The starting design is an antibody Fv that sits against a largely helical face of LYR motif-containing protein 2 from Mycena. The structures and binding effects described here all come from modelling, and none is an experimental result.

Target sequence: MVLTLRHFILKQQVFNLYRYAIRNTRAIHDPLTRKETIMWIRAEFERNRHLTDLALIEDKLKMGRRELKQVLPTASSSSHSH

Starting design: VH: EVKLLESGPGLVQPSQTLSLTCTVSGFSLSPLGASWVRQPPGKGLEWIAAIRLLGSEYYNSALKSRLSINRDTSKSQVFLKMNSLQTEDTAIYFCTRYYIIENGFYWGPGTMVTVSS VL: DIQMTQSPPSLSASLGDKVTITCQASQDLDFLLAWYQQKPGKAPRQLIRYVKHLALGTPSRFSGSGSGRDFSFSISNVASEDIASYYCLQEFPPFTFGAGTKLEIK

Backbone model:
């Protein structure tokens, strides 16, 4: 199967998103909760690693960036007011 | 304060389609996952569907052909659709959500769905 | 789907007793096993996560243990507020509850 430049660029973006997600689990203090969260993140990226449809990959990257920013505790996760 | 609330039709007839909505208030974080759990009257808990990070969907294998789970992350809503209802689908349907934070498991009060002819 | 065999289906205990509930899984769960309490007419509440870790607000008289496929949940010094049904939950999707154990106080 011949890979295009666009496939290569998107593959790098997927890898960068994975690294971002794993790196930000450092904010999770409980070791078992962190381990479980890493397992979930890996499973989701493995589930999608075989995708070759560029439009689908782009859609999942867009949603993944948005979701991971909101799920991980590095933002004001304890704030209930304002 | 985090609150989950299920909403649904209450009474439906066999062969109809169930549509349930779970809404959350009081939280700015997205959950790591959300699930639907049901409990027939006088019986135990049965997990039926989940939607997780990146939109992966998981279904109870016995029910999978009749189930669809969806979400609207911008409105913090999760939806369940169940086709071809039978009387055995009569149950309280609970929404539950899992957040990364410690003690991040939340349950709604449940909504009763009665399937009868 | 992973099958969970929970026993006994019901228990009758006196105040102050120690009771034990077991769950057996059809495959190794590692640390992904939780215990839930459900009082009549209420939503379930998680008491224990990761086999043995008490959830916030869970009294210390509750405990969990086990590994592999075999897990136990115990209540020491049973109190009247412990009247409830108890469920194990395995946390590999698709999730599976045990059949439950109803606890009554004599």

H: and L: mark the binder's heavy and light chains, and unprefixed residues belong to the target. Numbering is sequential along each chain. CDR-H2 lies across Trp40, Glu44, Phe45 and Glu67, while CDR-H3 reaches Ile28, Val71 and Leu72. The light chain covers the stretch from Leu32 to Met39.

Our first variant changes H:leucine 54 to serine, L:phenylalanine 31 to methionine and L:leucine 32 to lysine. H:Leu54 packs against Glu44, Phe45 and Gly64, and both light-chain residues touch Glu36 and Met39. The result is a large predicted loss, with no reliable pose. Giving up hydrophobic packing on both chains may be responsible.

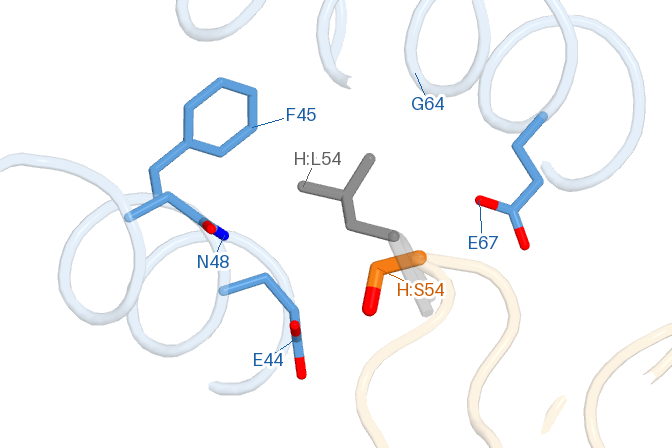
H:Leu54 to serine is overlaid on the earlier pose near Glu44 and Phe45, with the old side chain gray, the new orange and the target blue. In every panel, a dashed line is a polar contact in that particular model; the discussion ignores those that don't recur across predictions.

Next we change H:glycine 33 to valine, H:arginine 52 to tryptophan and H:isoleucine 101 to asparagine. Only the arginine has a firm contact, with Trp40. This variant ranks better and becomes the current lead. H:Trp52 spans Trp40 and Glu44, and the CDR-H2 backbone gains hydrogen bonds to Glu44, while H:Val33 and H:Asn101 make little contact. The loop may seat better, though no single change can be credited.

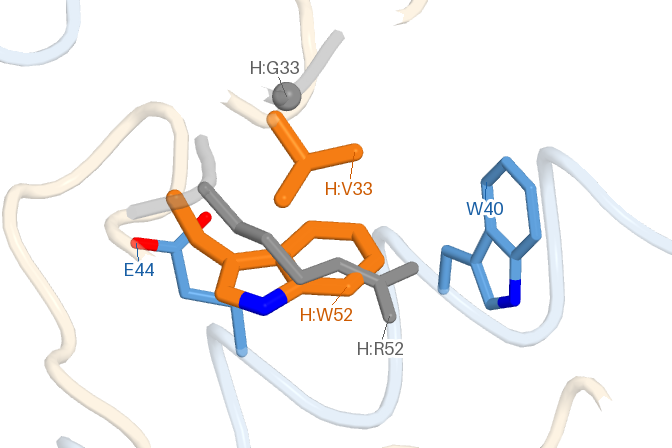
H:Arg52 to tryptophan and H:Gly33 to valine appear with Trp40 and Glu44.

From there we change H:isoleucine 100 to tyrosine, H:asparagine 101 to threonine and L:leucine 32 to tyrosine. The isoleucine nestles among Ile28, Thr37, Val71 and Leu72, the asparagine grazes Pro73, and the leucine meets Glu36. The calculation strongly disfavors this and finds no dependable pose. Tyrosine may be too bulky for the isoleucine's niche.

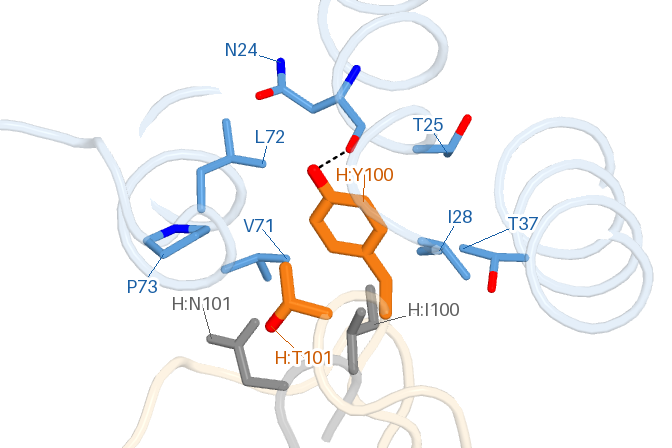
H:Ile100 to tyrosine and H:Asn101 to threonine are shown near Ile28, Val71 and Pro73.

Now consider H:glycine 55 to serine, H:tyrosine 98 to phenylalanine and L:phenylalanine 95 to threonine. The glycine's backbone hydrogen-bonds to Glu44, and both rings rest on Trp40. The modelled interface deteriorates. H:Ser55 bonds to Glu67 instead, H:Phe98 shifts to Thr33, and L:Thr95 has no stable partner. Uncovering Trp40 probably costs more than the new contacts return.

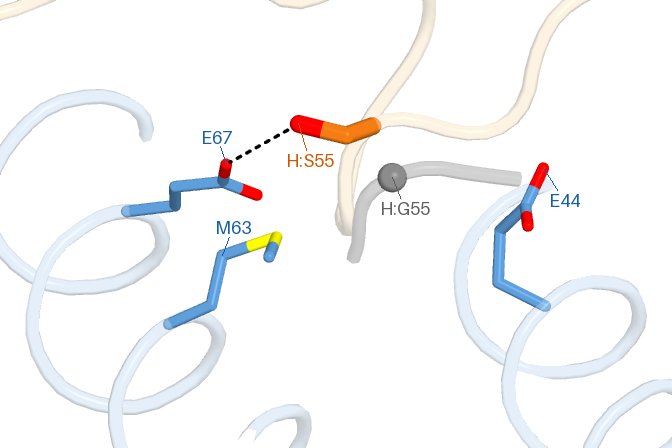
H:Gly55 to serine is drawn with Glu44, Met63 and Glu67.

Within CDR-H2, we change H:tryptophan 52 to tyrosine, H:leucine 54 to isoleucine and H:tyrosine 58 to leucine. These touch Trp40 and Glu44, Glu44 and Phe45, and Arg47, respectively. The variant ranks far worse. H:Tyr52 trades Trp40 for Arg47, H:Ile54 adds Asn48 and Gly64, and H:Leu58 stays on Arg47. With so much packing retained, the contacts do not explain the size of the drop.

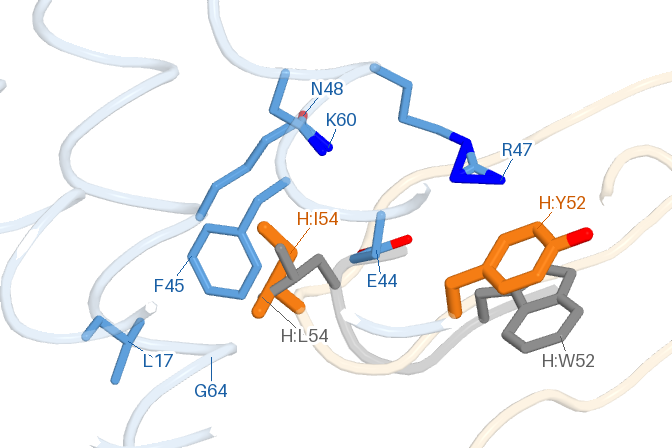
H:Leu54 to isoleucine and H:Trp52 to tyrosine appear beside Glu44, Phe45 and Arg47.

Another variant changes H:leucine 54 to arginine, L:tyrosine 50 to histidine and L:proline 93 to valine. The leucine lies on Glu44 and Phe45, the tyrosine hydrogen-bonds to Thr33 and Glu36, and the proline touches Met39 and Trp40. This is predicted to impair binding severely, and no trustworthy pose emerges. A charge beside Phe45 could be one cause.

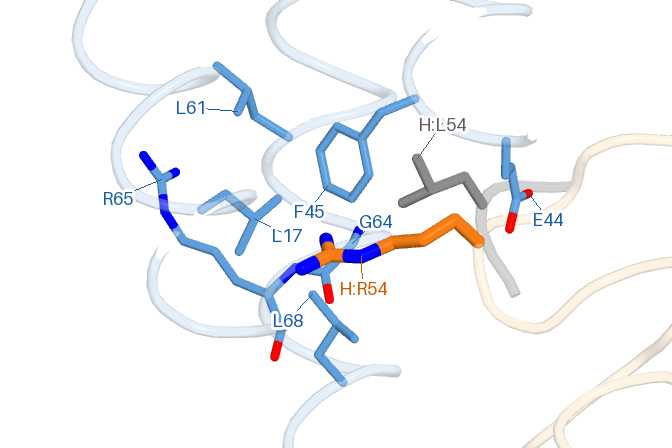
H:Leu54 to arginine is overlaid on the lead's pose near Phe45 and Leu68.

We turn to H:leucine 53 to methionine, H:tyrosine 98 to phenylalanine and L:arginine 49 to tyrosine. The leucine contacts Glu67 and Leu68, the tyrosine contacts Trp40, and the arginine brushes Thr33. The predicted loss is large. Without a credible pose, we cannot say why.

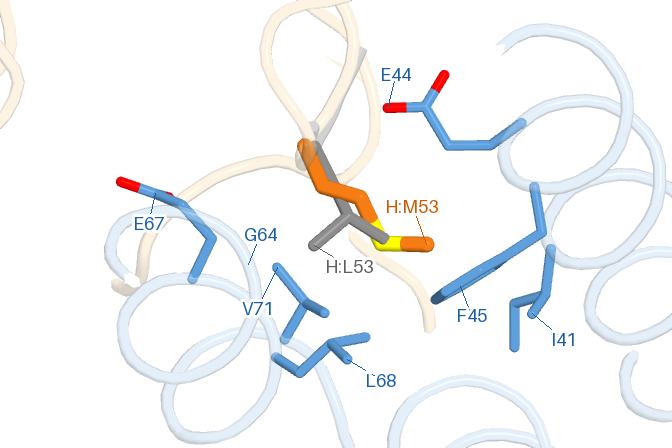
H:Leu53 to methionine is shown among Ile41, Glu67 and Leu68.

Take next H:serine 28 to glutamate, H:leucine 54 to threonine and L:arginine 49 to glutamine. The serine and arginine only skim Gln70 and Thr33, whereas the leucine packs against Glu44 and Phe45. The calculation heavily disfavors the set and leaves its placement uncertain. Threonine may fill the leucine's space poorly, and added negative charge may not suit a glutamate-rich face.

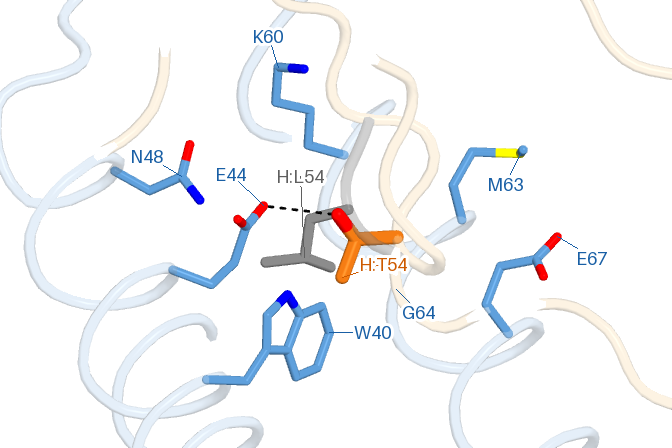
H:Leu54 to threonine is drawn near Glu44, Lys60 and Gly64.

Then we change H:serine 30 to glycine, H:leucine 53 to tyrosine and H:serine 56 to arginine. H:Ser30 hydrogen-bonds to Glu67 and Gln70, H:Leu53 meets Glu67 and Leu68, and H:Ser56 bonds to Glu44 and Asn48. The variant ranks much worse, with no convincing pose. Both serine hydroxyls are gone, and arginine might be repelled by Arg47.

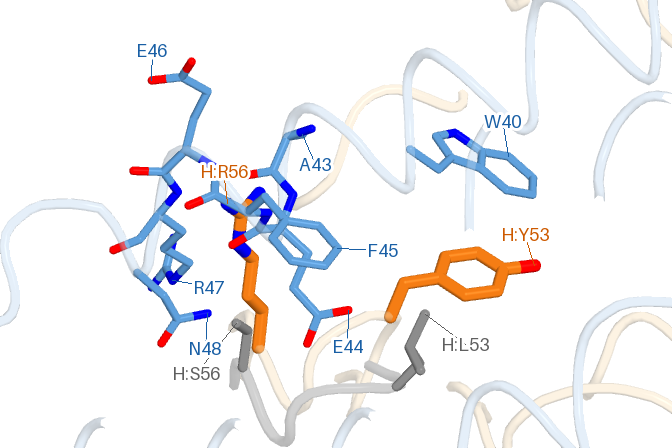
H:Leu53 to tyrosine and H:Ser56 to arginine are overlaid on the lead's pose near Glu44 and Arg47.

Here we combine H:leucine 54 to threonine, H:serine 56 to aspartate and H:tyrosine 58 to serine. The first two contact Glu44, and the tyrosine leans on Arg47. A steep predicted loss follows, and the pose is unresolved. Plausibly the loop sheds too much packing while bringing a like charge toward Glu44.

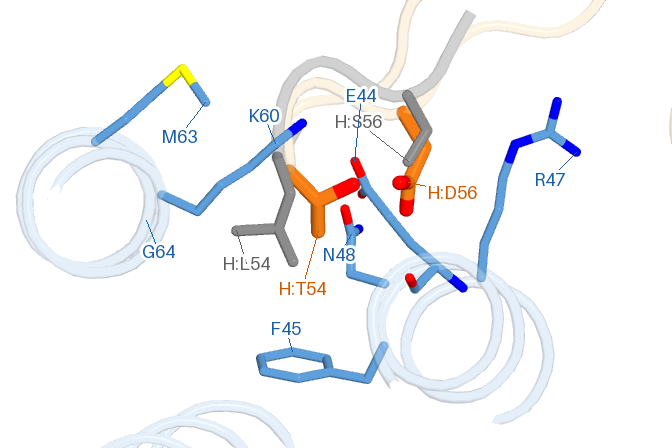
H:Leu54 to threonine and H:Ser56 to aspartate are overlaid on the lead's pose beside Glu44, Phe45 and Arg47.

Now we change H:leucine 53 to phenylalanine, H:serine 56 to asparagine and L:glutamate 91 to tyrosine. The leucine touches Glu67 and Leu68, the serine bonds to Glu44 and Asn48, and the glutamate lies on Trp40, close to Glu36. The modelled interface improves, making this the current lead. H:Phe53 packs against Ile41, Glu44 and Leu68, and H:Asn56 hydrogen-bonds to Glu44 and Lys60. L:Tyr91 keeps the Trp40 contact and hydrogen-bonds to Glu36. Relieved repulsion and fuller packing probably both contribute.

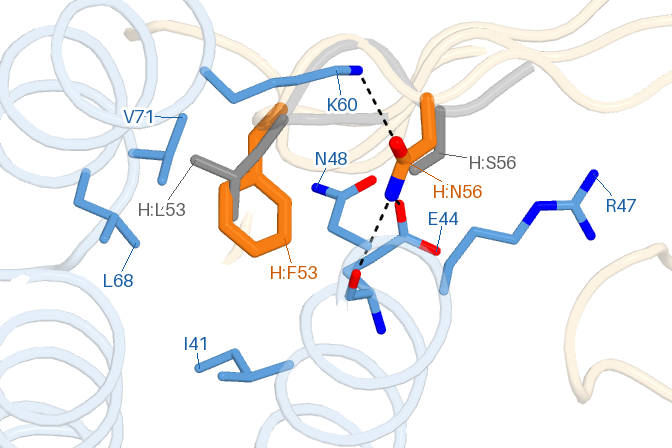
H:Leu53 to phenylalanine and H:Ser56 to asparagine appear with Ile41, Glu44, Lys60 and Leu68.

On this background we change H:leucine 54 to lysine, L:leucine 32 to asparagine and L:phenylalanine 92 to serine. They currently touch Glu44 and Phe45, Met39, and Ala43, respectively. The calculation sharply disfavors the variant and settles on no pose. Every change makes a hydrophobic contact polar, which likely explains it.

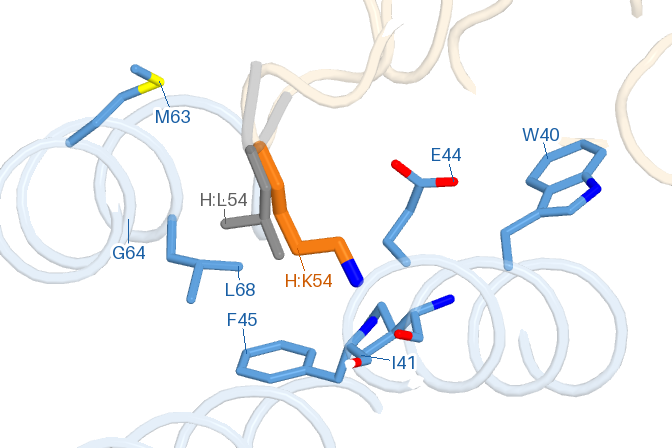
H:Leu54 to lysine is overlaid on the lead's pose near Glu44, Phe45 and Leu68.

Next come H:serine 30 to threonine, H:asparagine 101 to threonine and L:tyrosine 91 to glutamate. The serine bonds to Gln70, the asparagine grazes Pro73, and the tyrosine engages Glu36 and Trp40. This ranks worse. H:Thr30 adds Glu67 and Val71, and H:Thr101 settles on Pro73, but L:Glu91 again puts like charges together at Glu36, a plausible penalty.

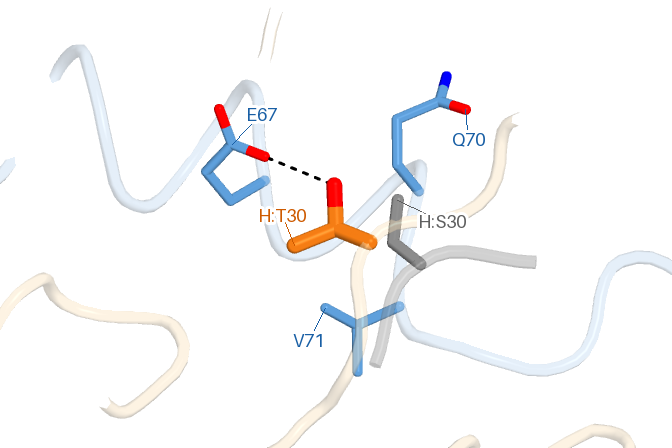
H:Ser30 to threonine is shown with Glu67, Gln70 and Val71.

We pair the same two threonine changes with H:tyrosine 98 to arginine, replacing a ring that rests on Trp40. The outcome is a predicted loss. H:Arg98 keeps that contact and forms a salt bridge with Glu36, and the threonines again add packing. The contacts offer no explanation, and the shared threonines could be hurting both variants.

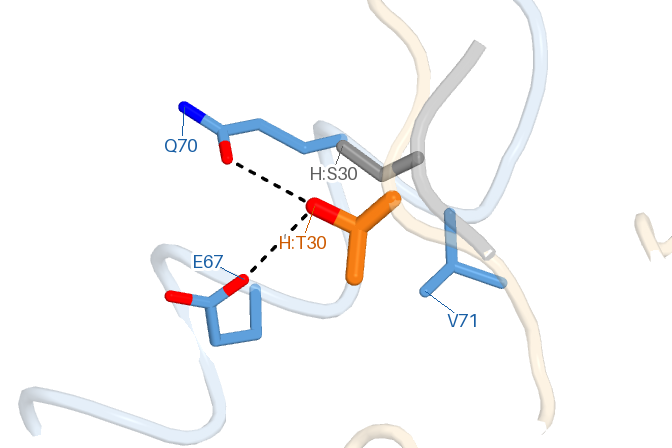
H:Ser30 to threonine is drawn in this variant beside Glu67, Gln70 and Val71.

Consider H:phenylalanine 53 to lysine, H:isoleucine 100 to asparagine and L:phenylalanine 92 to tyrosine. H:Phe53 covers Ile41, Glu44 and Leu68, H:Ile100 meets Ile28, Leu72 and Pro73, and L:Phe92 touches Ala43. The modelled interface deteriorates badly. H:Lys53 moves to Gln70 and Val71, H:Asn100 retains only Ile28, and L:Tyr92 stays put. Two hydrophobic patches lose their partners, the likely cause.

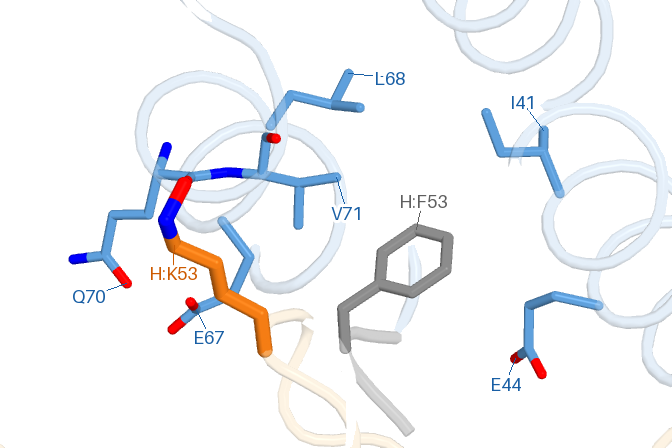
H:Phe53 to lysine appears among Ile41, Leu68, Gln70 and Val71.

Now we change H:phenylalanine 53 to valine, H:tyrosine 98 to threonine and L:tyrosine 91 to proline. The phenylalanine reaches Ile41 and Leu68, and both tyrosines contact Trp40. The set is predicted to impair binding greatly. H:Val53 shifts to Glu67 and Val71, H:Thr98 loses contact, and L:Pro91 only skims Glu36 and Trp40. These smaller residues apparently cannot cover the same surface.

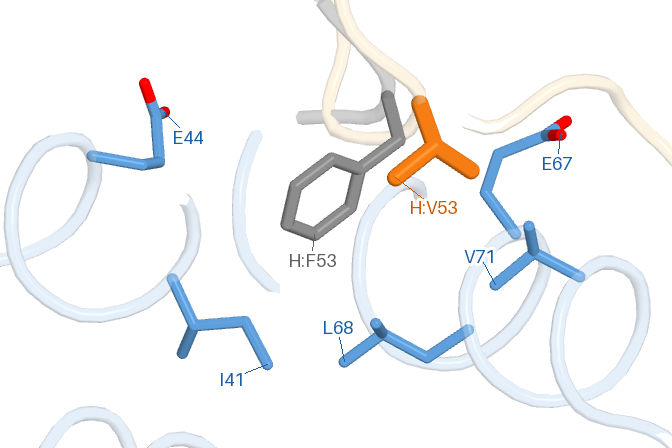
H:Phe53 to valine is shown with Ile41, Glu67, Leu68 and Val71.

We also change H:tryptophan 52 to glycine, H:asparagine 56 to histidine and L:leucine 32 to phenylalanine. The tryptophan spans Trp40 and Glu44, the asparagine bonds to Glu44 and Lys60, and the leucine touches Met39. The ranking is essentially unchanged, so the current lead stays. H:Gly52 makes little contact, but H:His56 hydrogen-bonds to Arg47, L:Phe32 covers Glu36 and Met39, and H:Val33 reaches Trp40. These gains may offset the missing ring.

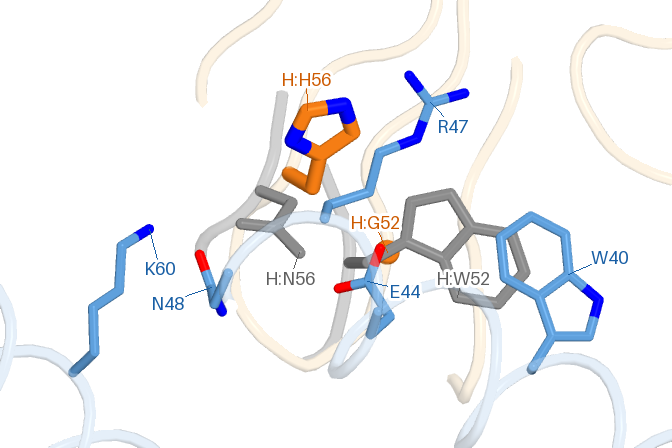
H:Asn56 to histidine and H:Trp52 to glycine appear near Trp40, Glu44 and Arg47.

The best design overall carries H:Val33, H:Trp52, H:Phe53, H:Asn56, H:Asn101 and L:Tyr91. It ranks far better than the start, although its predicted interface is only moderately confident.

Final design: VH: EVKLLESGPGLVQPSQTLSLTCTVSGFSLSPLVASWVRQPPGKGLEWIAAIWFLGNEYYNSALKSRLSINRDTSKSQVFLKMNSLQTEDTAIYFCTRYYINENGFYWGPGTMVTVSS VL: DIQMTQSPPSLSASLGDKVTITCQASQDLDFLLAWYQQKPGKAPRQLIRYVKHLALGTPSRFSGSGSGRDFSFSISNVASEDIASYYCLQYFPPFTFGAGTKLEIK

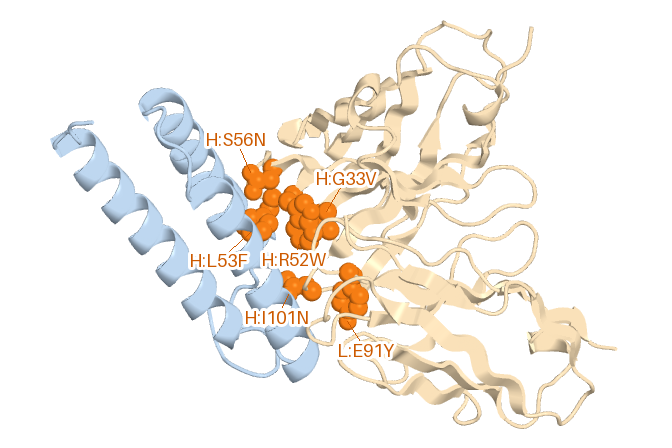
The whole complex shows the target in pale blue and the binder in pale orange, with changed side chains as orange spheres.

So what does this target want? Because the changes come in groups, the lessons are inferences. The predictions favor hydrophobic cover for Trp40, supplied by H:Leu32, H:Trp52, H:Tyr98, L:Tyr91 and L:Pro93, although H:Trp52 appears replaceable when other contacts compensate. They favor phenylalanine at H:53 against Ile41 and Leu68, isoleucine at H:100 against Ile28 and Leu72, and a nonpolar residue at L:32 against Met39. Leucine at H:54, beside Phe45, looks worth keeping, since every variant replacing it ranks far worse.

The acidic residues seem best met by hydrogen-bond donors, with H:Asn56 and H:Tyr58 at Glu44 and L:Tyr91 at Glu36. The predictions argue against placing acids beside those glutamates, making the hydrophobic anchors small or polar, and assuming that an extra contact or salt bridge means a better design.